Q: The target is the purine-binding chemotaxis protein CheW from Gammaproteobacteria: MSEETKTKMKLLKFSLAGDYYLLAIDVISEILRYQPVTKVPTIPEVVHGVLNLRGKYIPVIDLAKRLVIDKDIEITEKTCIVVTECHSEDDNVTVGLIIDEVSDFLEIEHESVAPPPKFGHSIAAELIEGMTRIDGDDYLILNVDKLLDLQQLIELLESLKDDEEAQASA

The starting minibinder is: QPPDYKRLFKARDEKGKIKMLFFIDGDIVTIYDENFEKIDKTKMKFENPHIVRVEYGGKVYYLDLDTYEIIEEQ

A: All structures and binding outcomes here are computed, not measured.

Q: Is the Lys6→Trp, Tyr32→Lys variant predicted to bind more strongly?

A: No, it appears to bind far more weakly, with no reliable pose. In the starting design, Lys6 rests against the target's Arg33, Lys78 and Cys80, while Tyr32 hydrogen-bonds to its Asp104 and leans on its Phe105. Tryptophan may be too bulky, or the tyrosine ring may be missed.

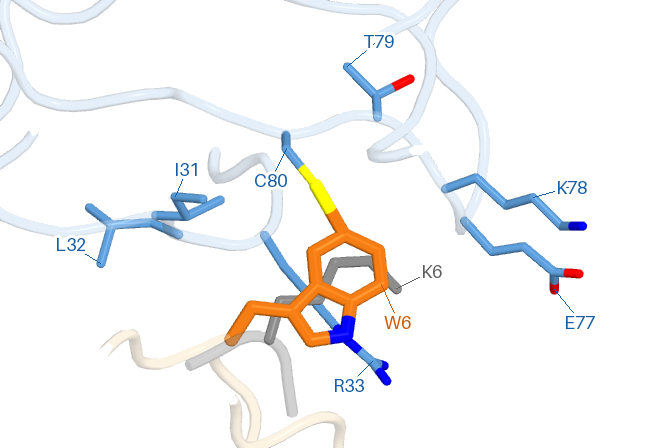
Lys6→Trp near the target's Arg33, Lys78 and Cys80, with the old side chain gray, the new one orange and target residues blue. Only one of the repeated predictions is pictured each time, with dashes for its possible hydrogen bonds; the text follows the consensus of the predictions, so the two can differ.

Q: Would Arg12→Tyr with Phe23→Ile bind better or worse than the working design?

A: Worse, by prediction, and the binder's placement becomes uncertain. Arg12 has no steady contact to lose, but Phe23 covers the target's Ile31, Val102 and Phe105. A shorter, branched isoleucine may fill that hydrophobic patch poorly.

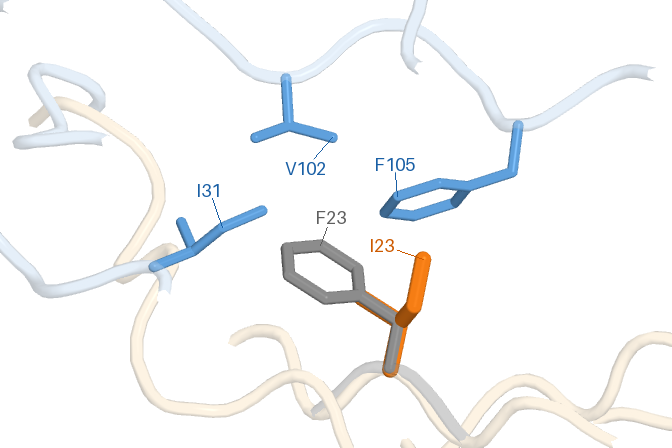
Phe23→Ile, overlaid on the earlier pose, by the target's Ile31, Val102 and Phe105.

Q: Pick the word for predicted binding with Asp4→Ala and Lys10→Arg: stronger or weaker?

A: Much weaker, with no trustworthy arrangement. Alanine cannot keep Asp4's salt bridge to the target's Arg33. The binder's Lys10 hydrogen-bonds to the backbone of target Ile25 and Ile28, and arginine's broader tip may fit there badly despite its matching charge.

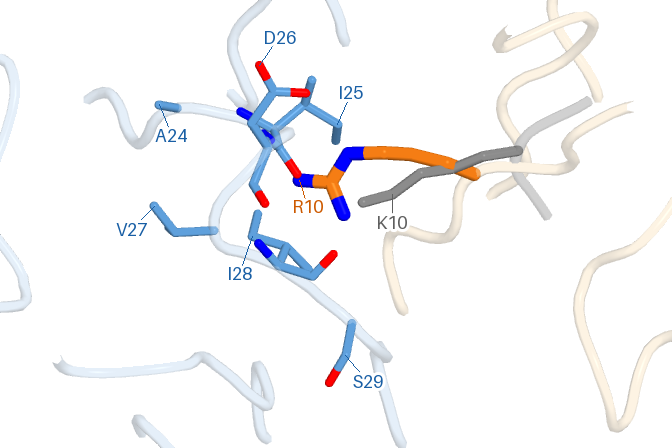
Lys10→Arg, overlaid on the earlier pose, by the target's Ile25 and Ile28.

Q: Tell me whether Asn35→His with Phe36→Met leaves predicted binding better or worse.

A: Better, and this becomes the working design. In this binder loop, Asn35 only grazes the target's Lys10 and Glu107, whereas His35 hydrogen-bonds to Glu107. Flexible Met36 keeps the phenylalanine's contacts with target Lys10, Phe105 and Leu106, trading Ile25 for Glu107. Either substitution could account for the gain.

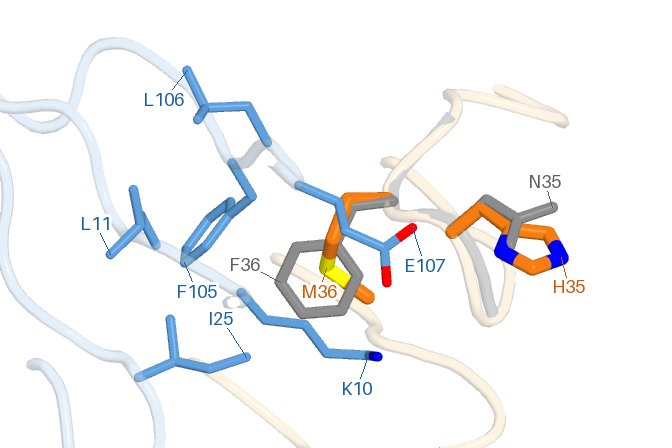
Asn35→His and Phe36→Met by the target's Lys10, Phe105, Leu106 and Glu107.

Q: What happens to modelled binding if we go with Phe23→His and Tyr32→Asn?

A: It gets much weaker, and no clear pose emerges. Both original rings lie against the target's Phe105. Histidine is more polar than phenylalanine and asparagine has no ring, so the pair probably gives up hydrophobic packing.

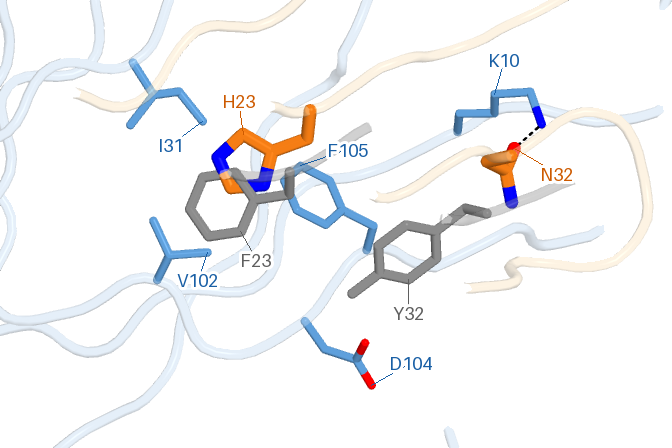
Phe23→His and Tyr32→Asn by the target's Ile31, Val102, Asp104 and Phe105.

Q: Does Asp4→Thr with Phe23→Met strengthen the binder's predicted hold?

A: No, binding gets weaker. Thr4 makes a backbone hydrogen bond with the target's Arg33, but the aspartate's salt bridge and packing are gone. Met23 reaches target Ile31 and Phe105 but no longer Val102, suggesting a less complete fit. The binder's Lys38 also loses its salt bridge to target Asp104.

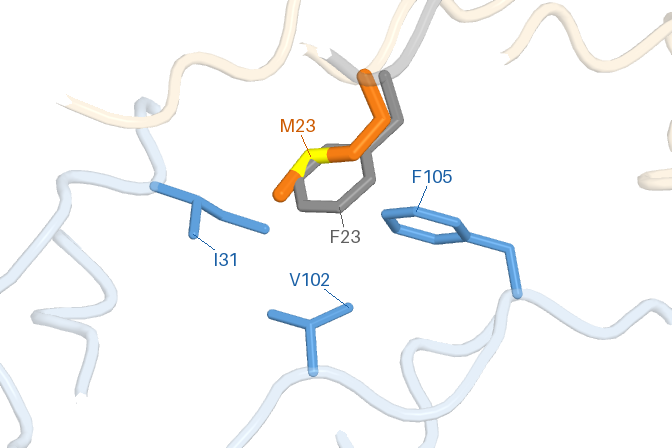
Phe23→Met by the target's Ile31, Val102 and Phe105.

Q: Is the Lys6→Arg, Tyr32→Ile variant predicted to bind more strongly?

A: No, it appears far weaker and cannot be placed reliably. Arginine brings a larger positive group toward the target's Arg33 and Lys78, and isoleucine cannot supply Tyr32's hydrogen bond to target Asp104. Either could be costly.

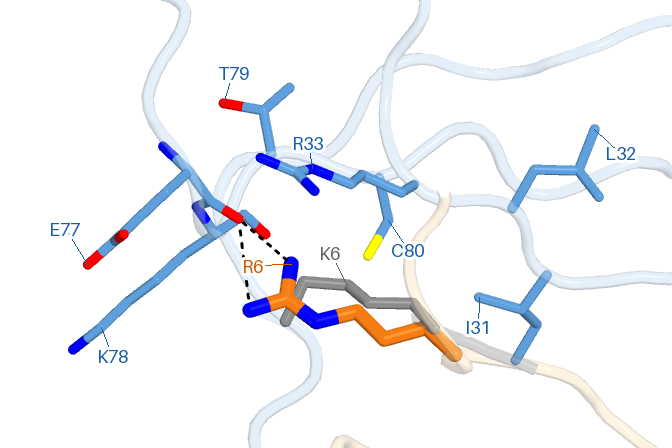
Lys6→Arg near the target's Arg33, Lys78 and Cys80.

Q: Would Phe23→Ala with Lys38→Ser bind better or worse than the working design?

A: Far worse in the model. Neither new residue keeps a steady contact, so Phe23's hydrophobic packing and Lys38's salt bridge to target Asp104 both vanish. The binder shifts: Lys6 leaves the target's Cys80, Tyr32 loses its hydrogen bond, and Arg7 approaches the target's like-charged Arg54. New contacts, from Lys6's backbone to target Ile31 and from Leu8 to target Ile28, apparently cannot compensate.

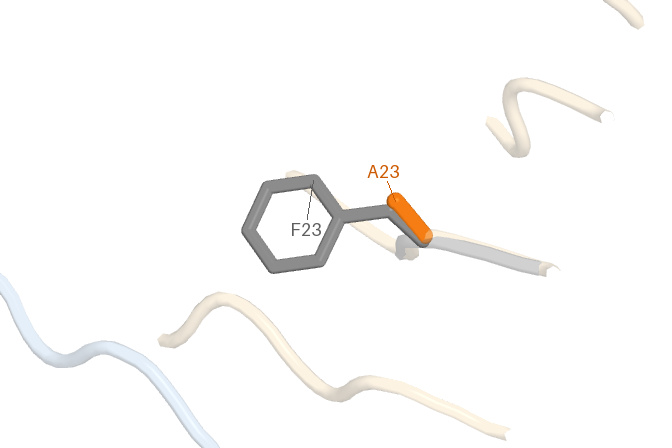
Phe23→Ala, with the old binder overlaid on the new pose and no target residue near enough to draw.

Q: Is predicted binding stronger or weaker with Leu8→Phe and Glu34→Leu?

A: Much weaker, leaving the pose unresolved. Leu8, on the binder's first strand, nestles against target Ile31 and Phe105, where a ring may not fit. Glu34 bonds to the target's Lys10 through its backbone, which leucine could also do, so that contact alone explains little.

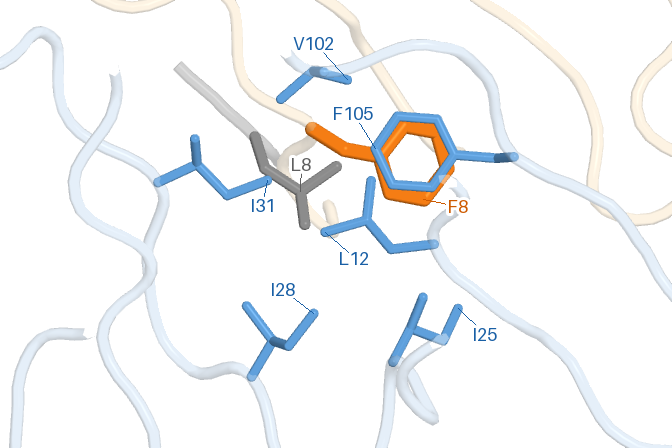
Leu8→Phe, overlaid on the earlier pose, by the target's Ile31 and Phe105.

Q: Tell me whether Leu21→Phe with Phe23→Ile leaves predicted binding better or worse.

A: Far worse, without a dependable pose. Leu21 sits beside Phe23 on the binder's second strand and touches target Ile25 and Phe105. Moving the ring to position 21 keeps the pair hydrophobic, which suggests that shape matters too.

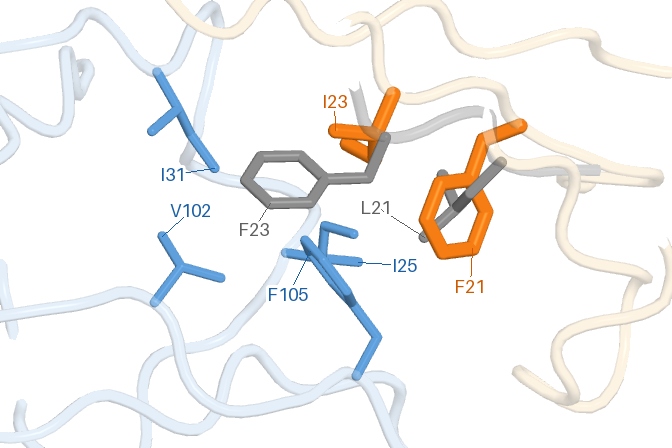
Leu21→Phe and Phe23→Ile by the target's Ile25, Ile31, Val102 and Phe105.

Q: What happens to modelled binding with Gln1→Gly and Tyr68→Asn?

A: It improves greatly, and both substitutions join the working design. Tyr68 simply lies against the target's Glu30, while Asn68 keeps that contact and adds a hydrogen bond to the backbone of target Ser29. A small amide plausibly suits this polar strand. Position 1 has no steady contact before or after, though a contribution cannot be excluded.

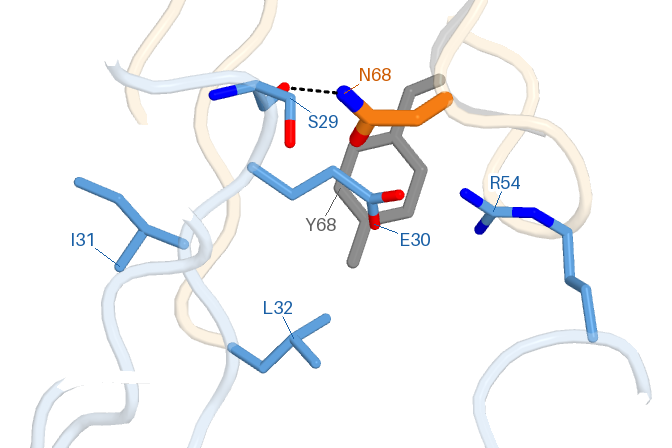
Tyr68→Asn by the target's Ser29 and Glu30.

Q: Does Leu21→Trp with Phe23→Tyr strengthen the predicted hold?

A: No, binding gets far weaker and the placement is unclear. Tryptophan may crowd Leu21's spot by target Ile25 and Phe105, and tyrosine would bring a hydroxyl to the nonpolar patch that Phe23 covers.

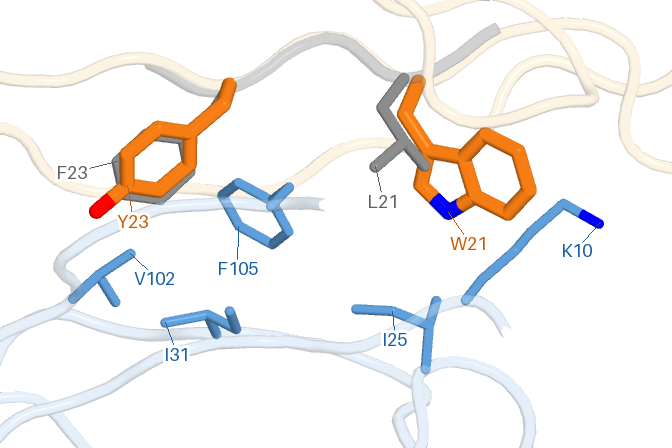
Leu21→Trp and Phe23→Tyr by the target's Ile25, Ile31, Val102 and Phe105.

Q: Is the Leu8→Ile, Glu34→Leu variant predicted to bind more strongly?

A: No, it appears far weaker, with no convincing pose. Isoleucine's different branching might spoil Leu8's fit against target Ile31 and Phe105. But both Leu8 variants also carry Glu34→Leu, which removes a negative charge near the target's Lys10 and could be the shared cause.

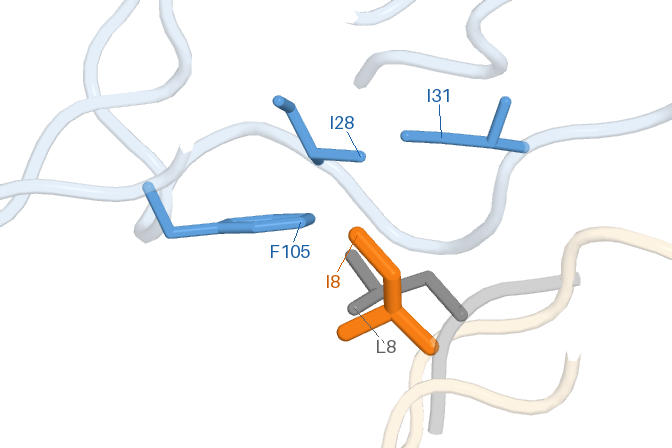
Leu8→Ile by the target's Ile28, Ile31 and Phe105.

Q: Would Lys6→Tyr with Glu34→Met bind better or worse than the working design?

A: Worse, as computed. Tyr6 keeps the target's Arg33 and Cys80, leaves Lys78, and spreads over Ile31, Leu32 and Val102. Met34 retains the backbone hydrogen bond to target Lys10. The binder's Asp4 stops packing against Arg33, but the contacts do not clearly explain the decline.

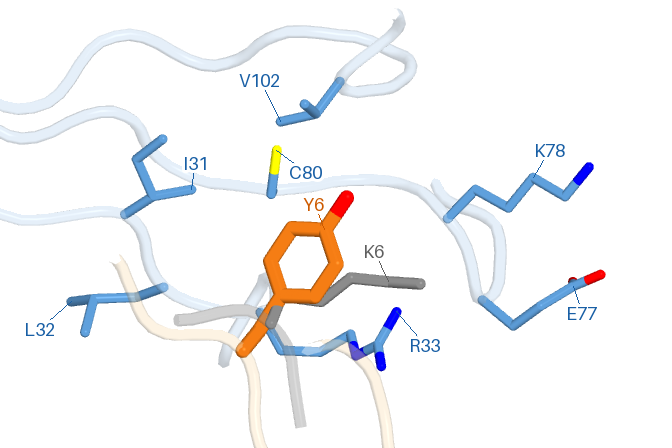
Lys6→Tyr by the target's Ile31, Leu32, Arg33, Cys80 and Val102.

Q: Is predicted binding stronger or weaker with Asp4→Asn and Lys6→Ala?

A: Stronger, so both are kept. Asn4 gives up the salt bridge but still packs against the target's Arg33, hydrogen-bonds to it through side chain and backbone, and bonds to the backbone of target Glu77. Ala6 leaves target Lys78 and Cys80 and sits against Leu32 and Arg33. The binder's Tyr5 gains a backbone hydrogen bond to Arg33, and its Asp25 gains a salt bridge to it. Removing lysine's bulk and charge may let these partners close in, though the two effects cannot be separated.

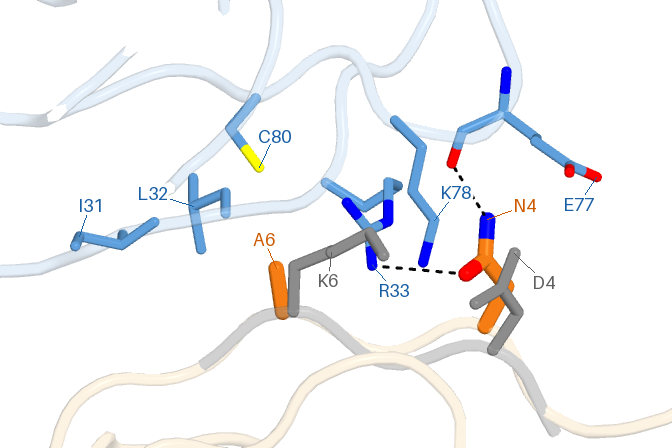
Asp4→Asn and Lys6→Ala by the target's Leu32, Arg33 and Glu77.

Q: Which design comes out best overall?

A: The one carrying Gln1→Gly, Asp4→Asn, Lys6→Ala, Asn35→His, Phe36→Met and Tyr68→Asn. It has a confidently modelled interface and is predicted to bind far better than the start: GPPNYARLFKARDEKGKIKMLFFIDGDIVTIYDEHMEKIDKTKMKFENPHIVRVEYGGKVYYLDLDTNEIIEEQ

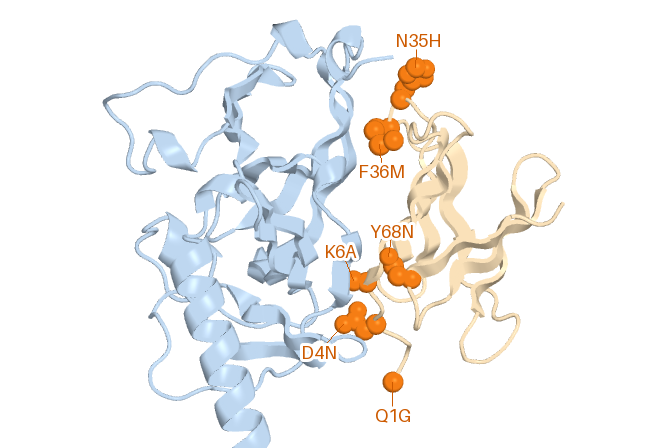
The whole final complex, with the target pale blue, the binder pale orange and side chains that differ from the start as orange spheres.

Q: What does this target want from a binder?

A: The predictions favor a closely fitted hydrophobic center, with the binder's Leu8, Leu21, Phe23 and Tyr32 gathered around the target's Phe105, and Phe23 also covering Ile31 and Val102. Around it they favor polar partners: Asn4 and Asp25 for target Arg33, with a small residue at binder position 6; Tyr32 and Lys38 for target Asp104; His35 for target Glu107, with flexible Met36 alongside; and Lys10 and Asn68 for exposed target backbone.

They disfavor replacing the binder's Phe23 or Tyr32, reshaping Leu8 or Leu21, putting a large side chain at position 6, swapping Lys10 for arginine, or making position 34 hydrophobic. Every substitution comes paired with another, so these preferences for individual positions remain inferences.